The binder covers a largely nonpolar surface of a Tox-PAAR-like domain-containing protein from Bacillota, formed mostly by loops rich in proline and methionine, along with a short stretch of helix and a few strand residues.

Target sequence: MGAIVTTGAMMKCSFGVAPCPFQALSNTSVLAGLPVGTMQDISPGSIPTFGMCQSLANPMVASATAAALGVLTPMPCIPVIAGPWMITGPTVQVKGSPVLTMDAKAMCAYGGTIQFISTSAQKVTVK

Starting binder, a 71-residue minibinder with two helices: EAEAMIREFEESMRRFLRRQRRKIDAKARETGDYARMEAAMSMVERFAKAEVRKFKRMMRRIEAMQKRAKQ

In silico complex, binder last:
Amino acid sequence: MGAIVTTGAMMKCSFGVAPCPFQALSNTSVLAGLPVGTMQDISPGSIPTFGMCQSLANPMVASATAAALGVLTPMPCIPVIAGPWMITGPTVQVKGSPVLTMDAKAMCAYGGTIQFISTSAQKVTVK
Amino acid sequence: EAEAMIREFEESMRRFLRRQRRKIDAKARETGDYARMEAAMSMVERFAKAEVRKFKRMMRRIEAMQKRAKQ
Repeated sequence: MGAIVTTGAMMKCSFGVAPCPFQALSNTSVLAGLPVGTMQDISPGSIPTFGMCQSLANPMVASATAAALGVLTPMPCIPVIAGPWMITGPTVQVKGSPVLTMDAKAMCAYGGTIQFISTSAQKVTVK
Repeated sequence: EAEAMIREFEESMRRFLRRQRRKIDAKARETGDYARMEAAMSMVERFAKAEVRKFKRMMRRIEAMQKRAKQ
């Protein structure tokens, strides 16, 4: 079981240009320093932006790219999350929802895979 | 802490805008359609700046929550 996810954990999207901080909005009472995230935390408040979206499956990107004569033109990231977070070990619950761990994944409707980046000492353990 | 993450996000966005400007300028020279390409670049810049402002507000809110959690 991976480390528990709280507000402030950083995420990446396979089509994003910048990292995104996670916010745990389904629960304000159960803390691990900060509010603990659950499978239900998929709203725009929880996953606001990865900067710009580079996916041509995003209609705004496709339209902007066409207007730029074929130069791929990323547009604002507005994640459209397809379903709850996918987790592997649903043993602990908060307010009836399994808690998130750092191995959780989500999918954006535009084809992006959303994953947590390590936020502790082991995040990019480069000397 | 939040400020370090804000700087990283801003740098990522600035690198993105520089890459985009190079592609747009190259396409403008190739096609001669400077007006269309500059309009495209201006739109991207405006949207990217708005995303940076949104990110900064969000990170400062998280930082405030982190400080209260340490009390």

All structures and binding effects described here are computed, not measured. Each variant is compared with the parent sequence, the best design so far. Substitutions are in the binder, and target residues are marked as such.

## Variant 1: positions 44 and 62

Val44 to Phe is paired with Ile62 to Glu. Val44 grazes target Met52, Thr73 and Pro74, while Ile62 rests against target Gly8, Pro21 and Gln23. Predicted affinity is lower. Phe44 sits closer to the same neighbours, but Glu62 trades its packing for a hydrogen bond to target Gln23, and binder Met43 leaves target Met75. Either the added bulk or the new charge could be responsible.

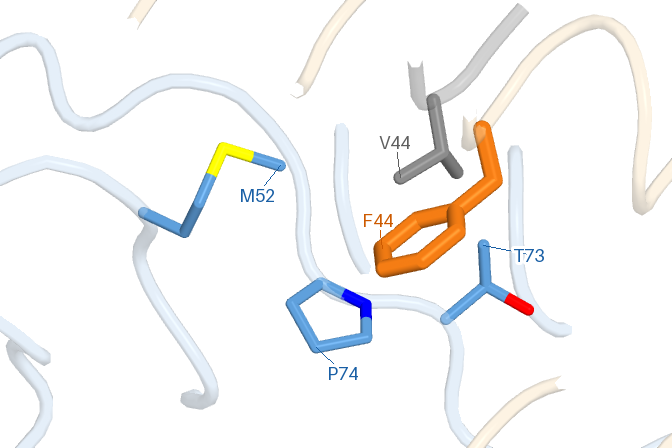
Val44 to Phe near target Met52, Thr73 and Pro74, with the old side chain gray, the new one orange and the target blue. Here and below, any dashes link polar atoms that lie close in one sampled model; the text follows the consensus of the predictions, so the two can differ.

## Variant 2: positions 47 and 51

Phe47 to Met replaces a ring lying on target Met75 and Pro76. Glu51 to Asp shortens a side chain that hydrogen-bonds to target Thr49 and touches Pro76. The pair is predicted to impair binding. Met47 keeps both partners, but Asp51 loses the hydrogen bond, a plausible part of the cost.

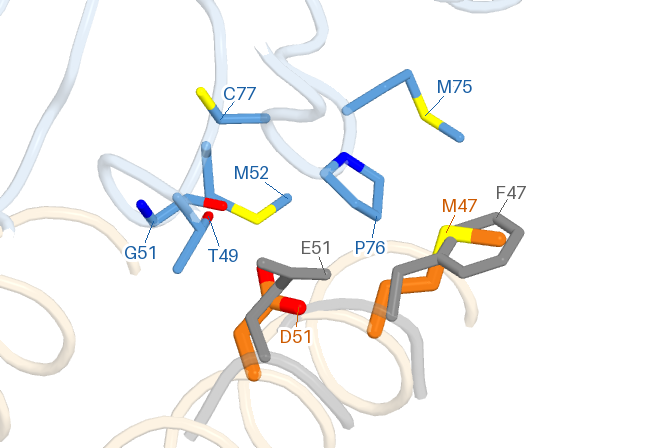
Phe47 to Met and Glu51 to Asp near target Thr49, Met75 and Pro76.

## Variant 3: positions 20 and 48

Gln20 to Ile comes with Ala48 to Tyr. Gln20 hydrogen-bonds to the backbone of target Leu72, and Ala48 skims target Met52. The modelled interaction gets weaker. Ile20 meets target Pro74, Tyr48 gains nothing, and several other contacts shift. Losing the backbone bond may contribute.

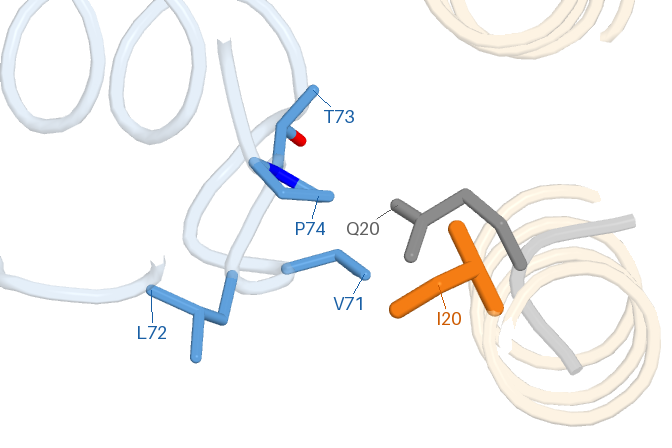
Gln20 to Ile near target Leu72 and Pro74.

## Variant 4: position 31

Thr31 to Asp puts a charge where the first helix touches target Leu69. Predicted affinity is about the same. Aspartate keeps the contact, which apparently does not require threonine.

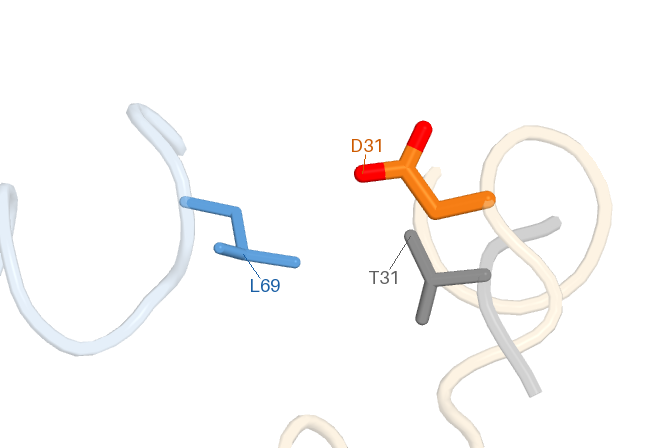
Thr31 to Asp beside target Leu69.

## Variant 5: position 43

Met43 to Gln makes a neighbour of target Met75 polar. The modelled interaction holds steady. Gln43 hardly reaches that methionine, but binder Met37 picks up target Val71, perhaps compensating.

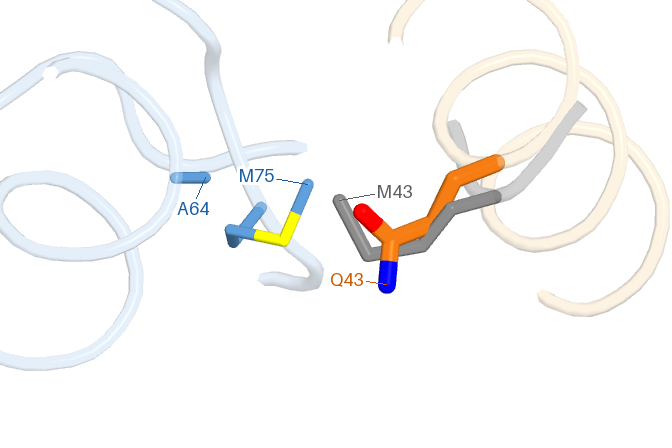
Met43 to Gln near target Ala64 and Met75.

## Variant 6: position 69

Ala69 to Thr alters a residue near the binder's end that brushes target Gly33 and Leu34. Predicted binding is essentially unchanged. Thr69 finds no lasting partner, consistent with a peripheral position.

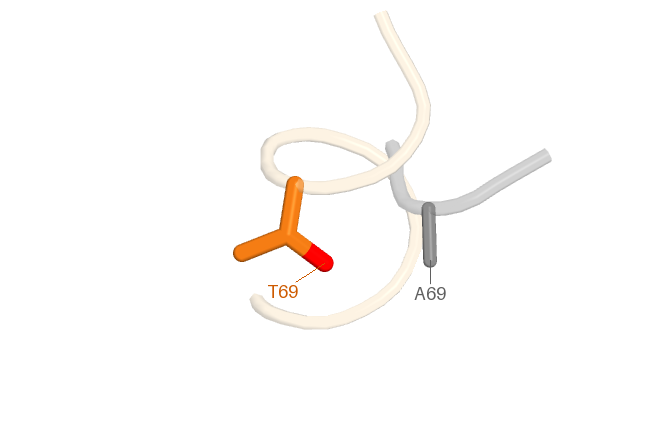
Ala69 to Thr, with the old binder overlaid on the new pose.

## Variant 7: position 40

Ala40 to Ile enlarges a second-helix residue that only just reaches target Ala68. It is predicted to improve binding and enters the parent sequence. Ile40 nestles against target Ala67 and Ala68, while binder Lys27 and Arg36 gain hydrogen bonds to the backbone of target Leu69 and Ala67, respectively. The larger nonpolar side chain probably fills a gap beside the target's short helix.

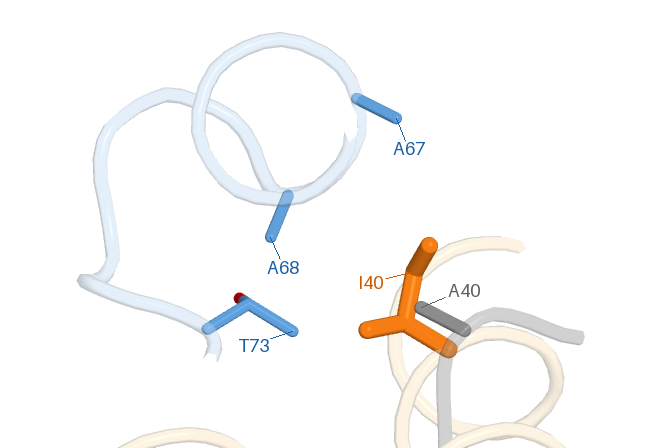
Ala40 to Ile near target Ala67, Ala68 and Thr73.

## Variant 8: positions 27 and 48

Lys27 to Leu is combined with Ala48 to Gln. Besides making its backbone bond, Lys27 lies along target Leu69 and Val71; Ala48 grazes target Met52. Predicted affinity is much lower. Leu27 keeps the packing and adds target Ala68 but cannot form the bond, and binder Thr31 and Met37 lose contacts. Gln48 remains marginal, so the lysine seems the likelier cause, though neither substitution is tested alone.

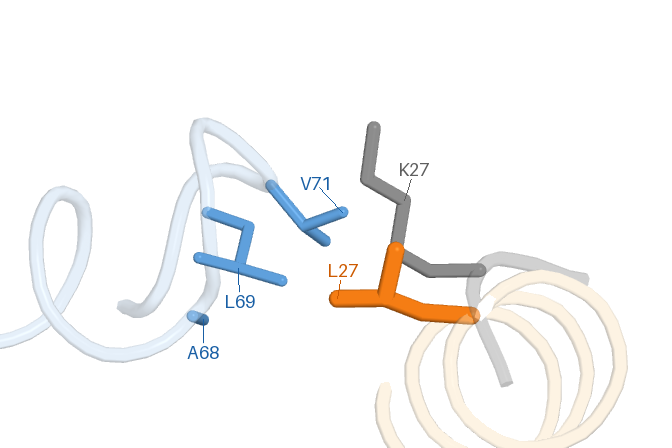
Lys27 to Leu near target Ala68, Leu69 and Val71.

## Variant 9: positions 16 and 37

Phe16 to Tyr accompanies Met37 to Arg. Phe16 sits among target Val17, Met52 and Pro74, and Met37 covers target Ala68 and Leu69. The modelled interaction gets far weaker. Tyr16 hydrogen-bonds to the backbone of target Pro74, but Arg37 has no stable contact and binder Lys27 loses its bond. Arginine's charge probably suits this nonpolar patch poorly.

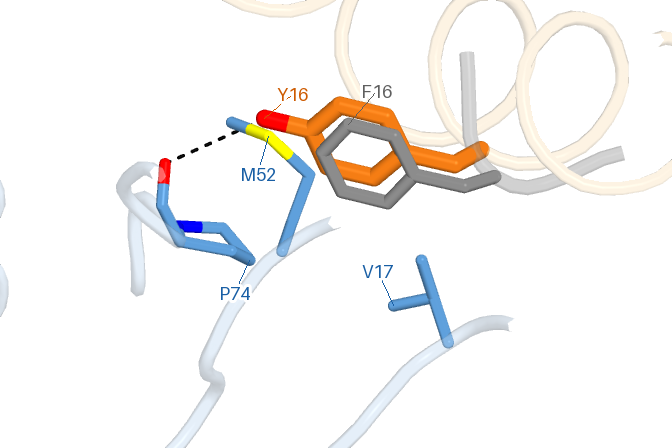
Phe16 to Tyr near target Val17, Met52 and Pro74.

## Variant 10: position 16

Phe16 to Tyr alone adds a hydroxyl beside target Val17, Met52 and Pro74. It is predicted to diminish binding, though less than when paired with Arg37. The ring keeps its neighbours but forms no hydrogen bond to the target, so burying an unpaired polar group may be the penalty.

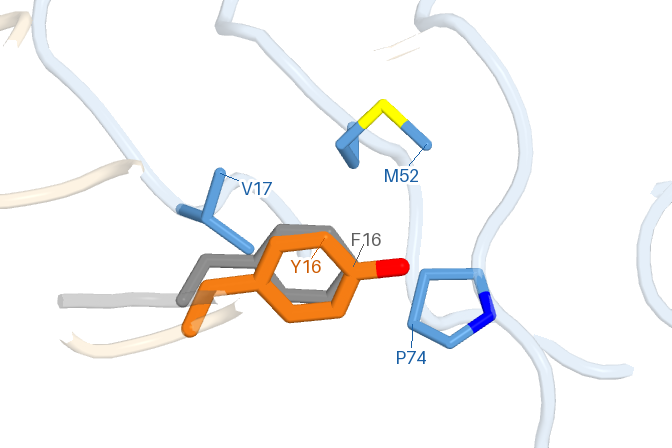
Phe16 to Tyr among target Val17, Met52 and Pro74.

## Variant 11: position 23

Lys23 to Arg retains the charge of a residue now only brushing target Val71. Predicted affinity stays level. Arg23 settles against that valine, apparently to little effect.

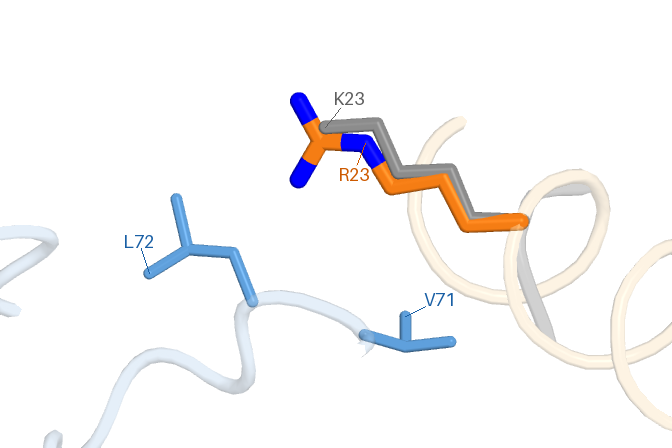
Lys23 to Arg near target Val71 and Leu72.

## Variant 12: position 58

Met58 to Phe introduces a ring where methionine touches target Pro48. Modelled binding is similar. Phe58 also reaches target Pro21, Gln23 and Gly45, so the contacts do not explain the lack of gain.

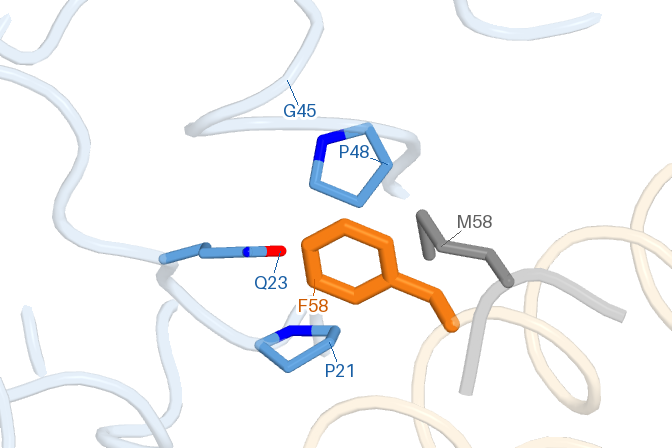
Met58 to Phe near target Pro21, Gln23, Gly45 and Pro48.

## Variant 13: positions 37 and 51

Met37 to Ile is joined by Glu51 to Asp. Met37 contacts target Ala68 and Leu69, while Glu51 bonds to target Thr49 and touches Pro76. The variant is predicted to impair binding. Ile37 retains only target Ala68, and Asp51 lies against target Gly51 without the bond. Shorter reach at either position could account for this.

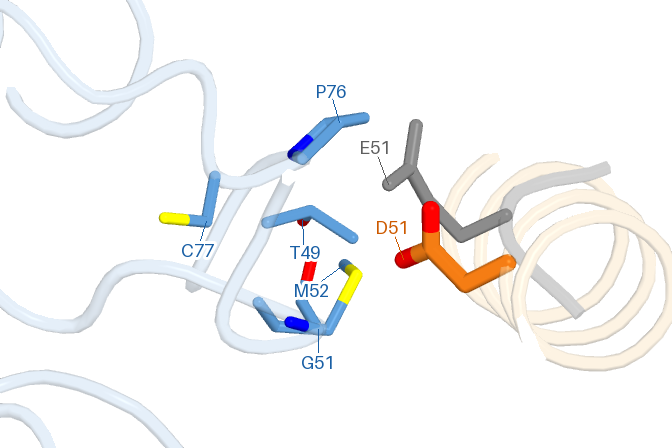
Glu51 to Asp near target Thr49, Gly51 and Pro76.

## Variant 14: positions 1 and 12

Glu1 to Ser changes a terminal residue with no regular partner, and Ser12 to Ile changes one touching target Ala18. Predicted affinity is higher, and both join the parent sequence. Ile12 spans target Val17 and Ala18, whereas Ser1 merely skims target Ala121 and Gln122. Added nonpolar packing is the likelier explanation, although it is not isolated. The gain comes despite binder Lys27 losing its backbone bond.

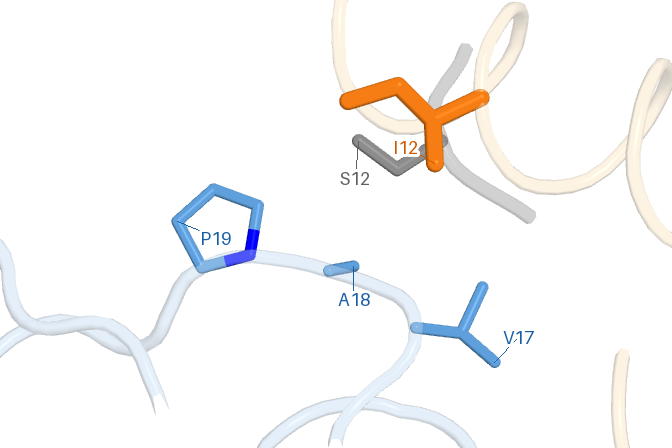
Ser12 to Ile near target Val17, Ala18 and Pro19.

## Variant 15: position 9

Phe9 to His places a smaller, more polar ring at a contact with target Ala18. The modelled interaction gets stronger, and His9 is carried forward. It keeps the same partner while binder Met13 leaves target Met52, so the contacts offer no clear reason.

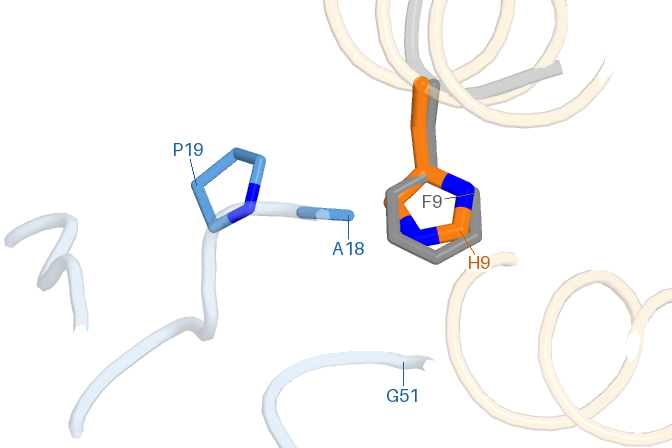
Phe9 to His near target Ala18, Pro19 and Gly51.

## Variant 16: position 12

Ile12 to Met replaces the branched side chain on target Val17 and Ala18. Predicted affinity hardly moves. Met12 shifts to target Pro19, perhaps exchanging one nonpolar contact surface for another.

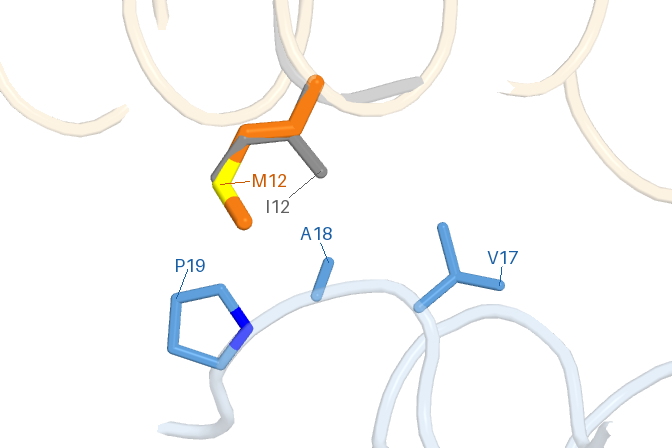
Ile12 to Met near target Val17, Ala18 and Pro19.

## Variant 17: position 5

Met5 to Leu alters the residue resting on target Met10. The predicted effect is neutral. Leucine preserves the contact, suggesting that either hydrophobic side chain serves.

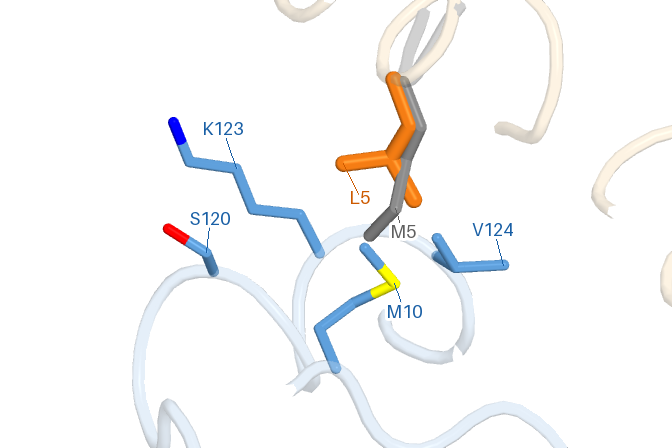
Met5 to Leu near target Met10 and Lys123.

## Variant 18: position 70

Lys70 to Ala trims a residue with no persistent target contact. Modelled binding remains comparable. Ala70 also stays off the interface, which probably explains why.

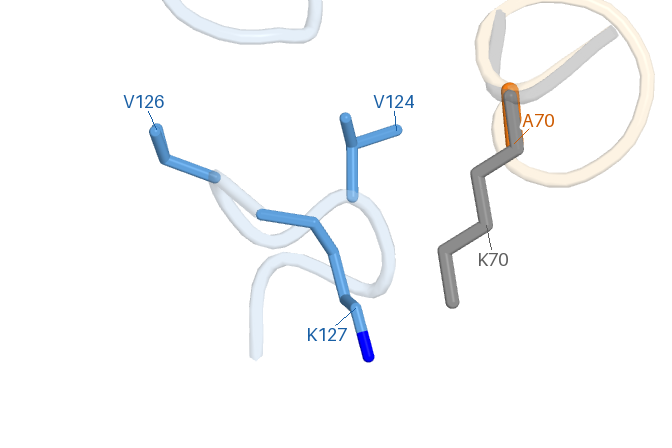
Lys70 to Ala with target Val124, Val126 and Lys127.

## Variant 19: positions 24 and 51

Ile24 to Phe is paired with Glu51 to Asp. Ile24 grazes target Val71, while Glu51 bonds to target Thr49 and touches Gly51. Predicted affinity is about equal, and the parent sequence stays. Phe24 covers target Ala68, Val71 and Thr73, possibly offsetting the hydrogen bond that Asp51 again loses.

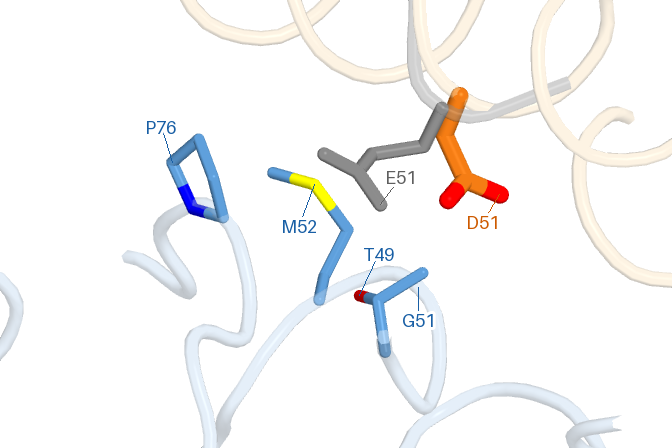
Glu51 to Asp near target Thr49, Gly51 and Met52.

## What the predictions favor

The best design is variant 15, which carries Glu1 to Ser, Phe9 to His, Ser12 to Ile and Ala40 to Ile. Its predicted binding is far better than that of the start, and its interface is modelled with confidence.

Final sequence: SAEAMIREHEEIMRRFLRRQRRKIDAKARETGDYARMEAIMSMVERFAKAEVRKFKRMMRRIEAMQKRAKQ

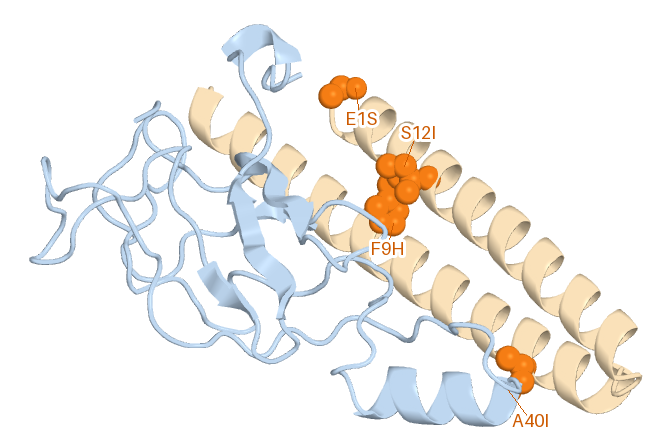
The final complex, with the target pale blue, the binder pale orange and side chains that differ from the start as orange spheres.

The predictions favor nonpolar side chains matched to the target's nonpolar patches: Ile40 against target Ala67 and Ala68, Phe16 among target Val17, Met52 and Pro74, and probably Met37 on target Ala68 and Leu69. Isoleucine or methionine serves at binder position 12, methionine or leucine at 5, and methionine or phenylalanine at 58. Position 9 prefers histidine to phenylalanine.

Paired substitutions give less certain support for keeping binder Phe47, Ile62 and Lys27, along with the hydrogen bonds from Gln20 to target Leu72 and from Glu51 to target Thr49. The predictions argue against a hydroxyl at position 16 and, more tentatively, against charge at 37 or 62, nonpolar replacements at 20 or 27, and a shorter acid at 51. Extra contact alone does not reliably raise predicted affinity.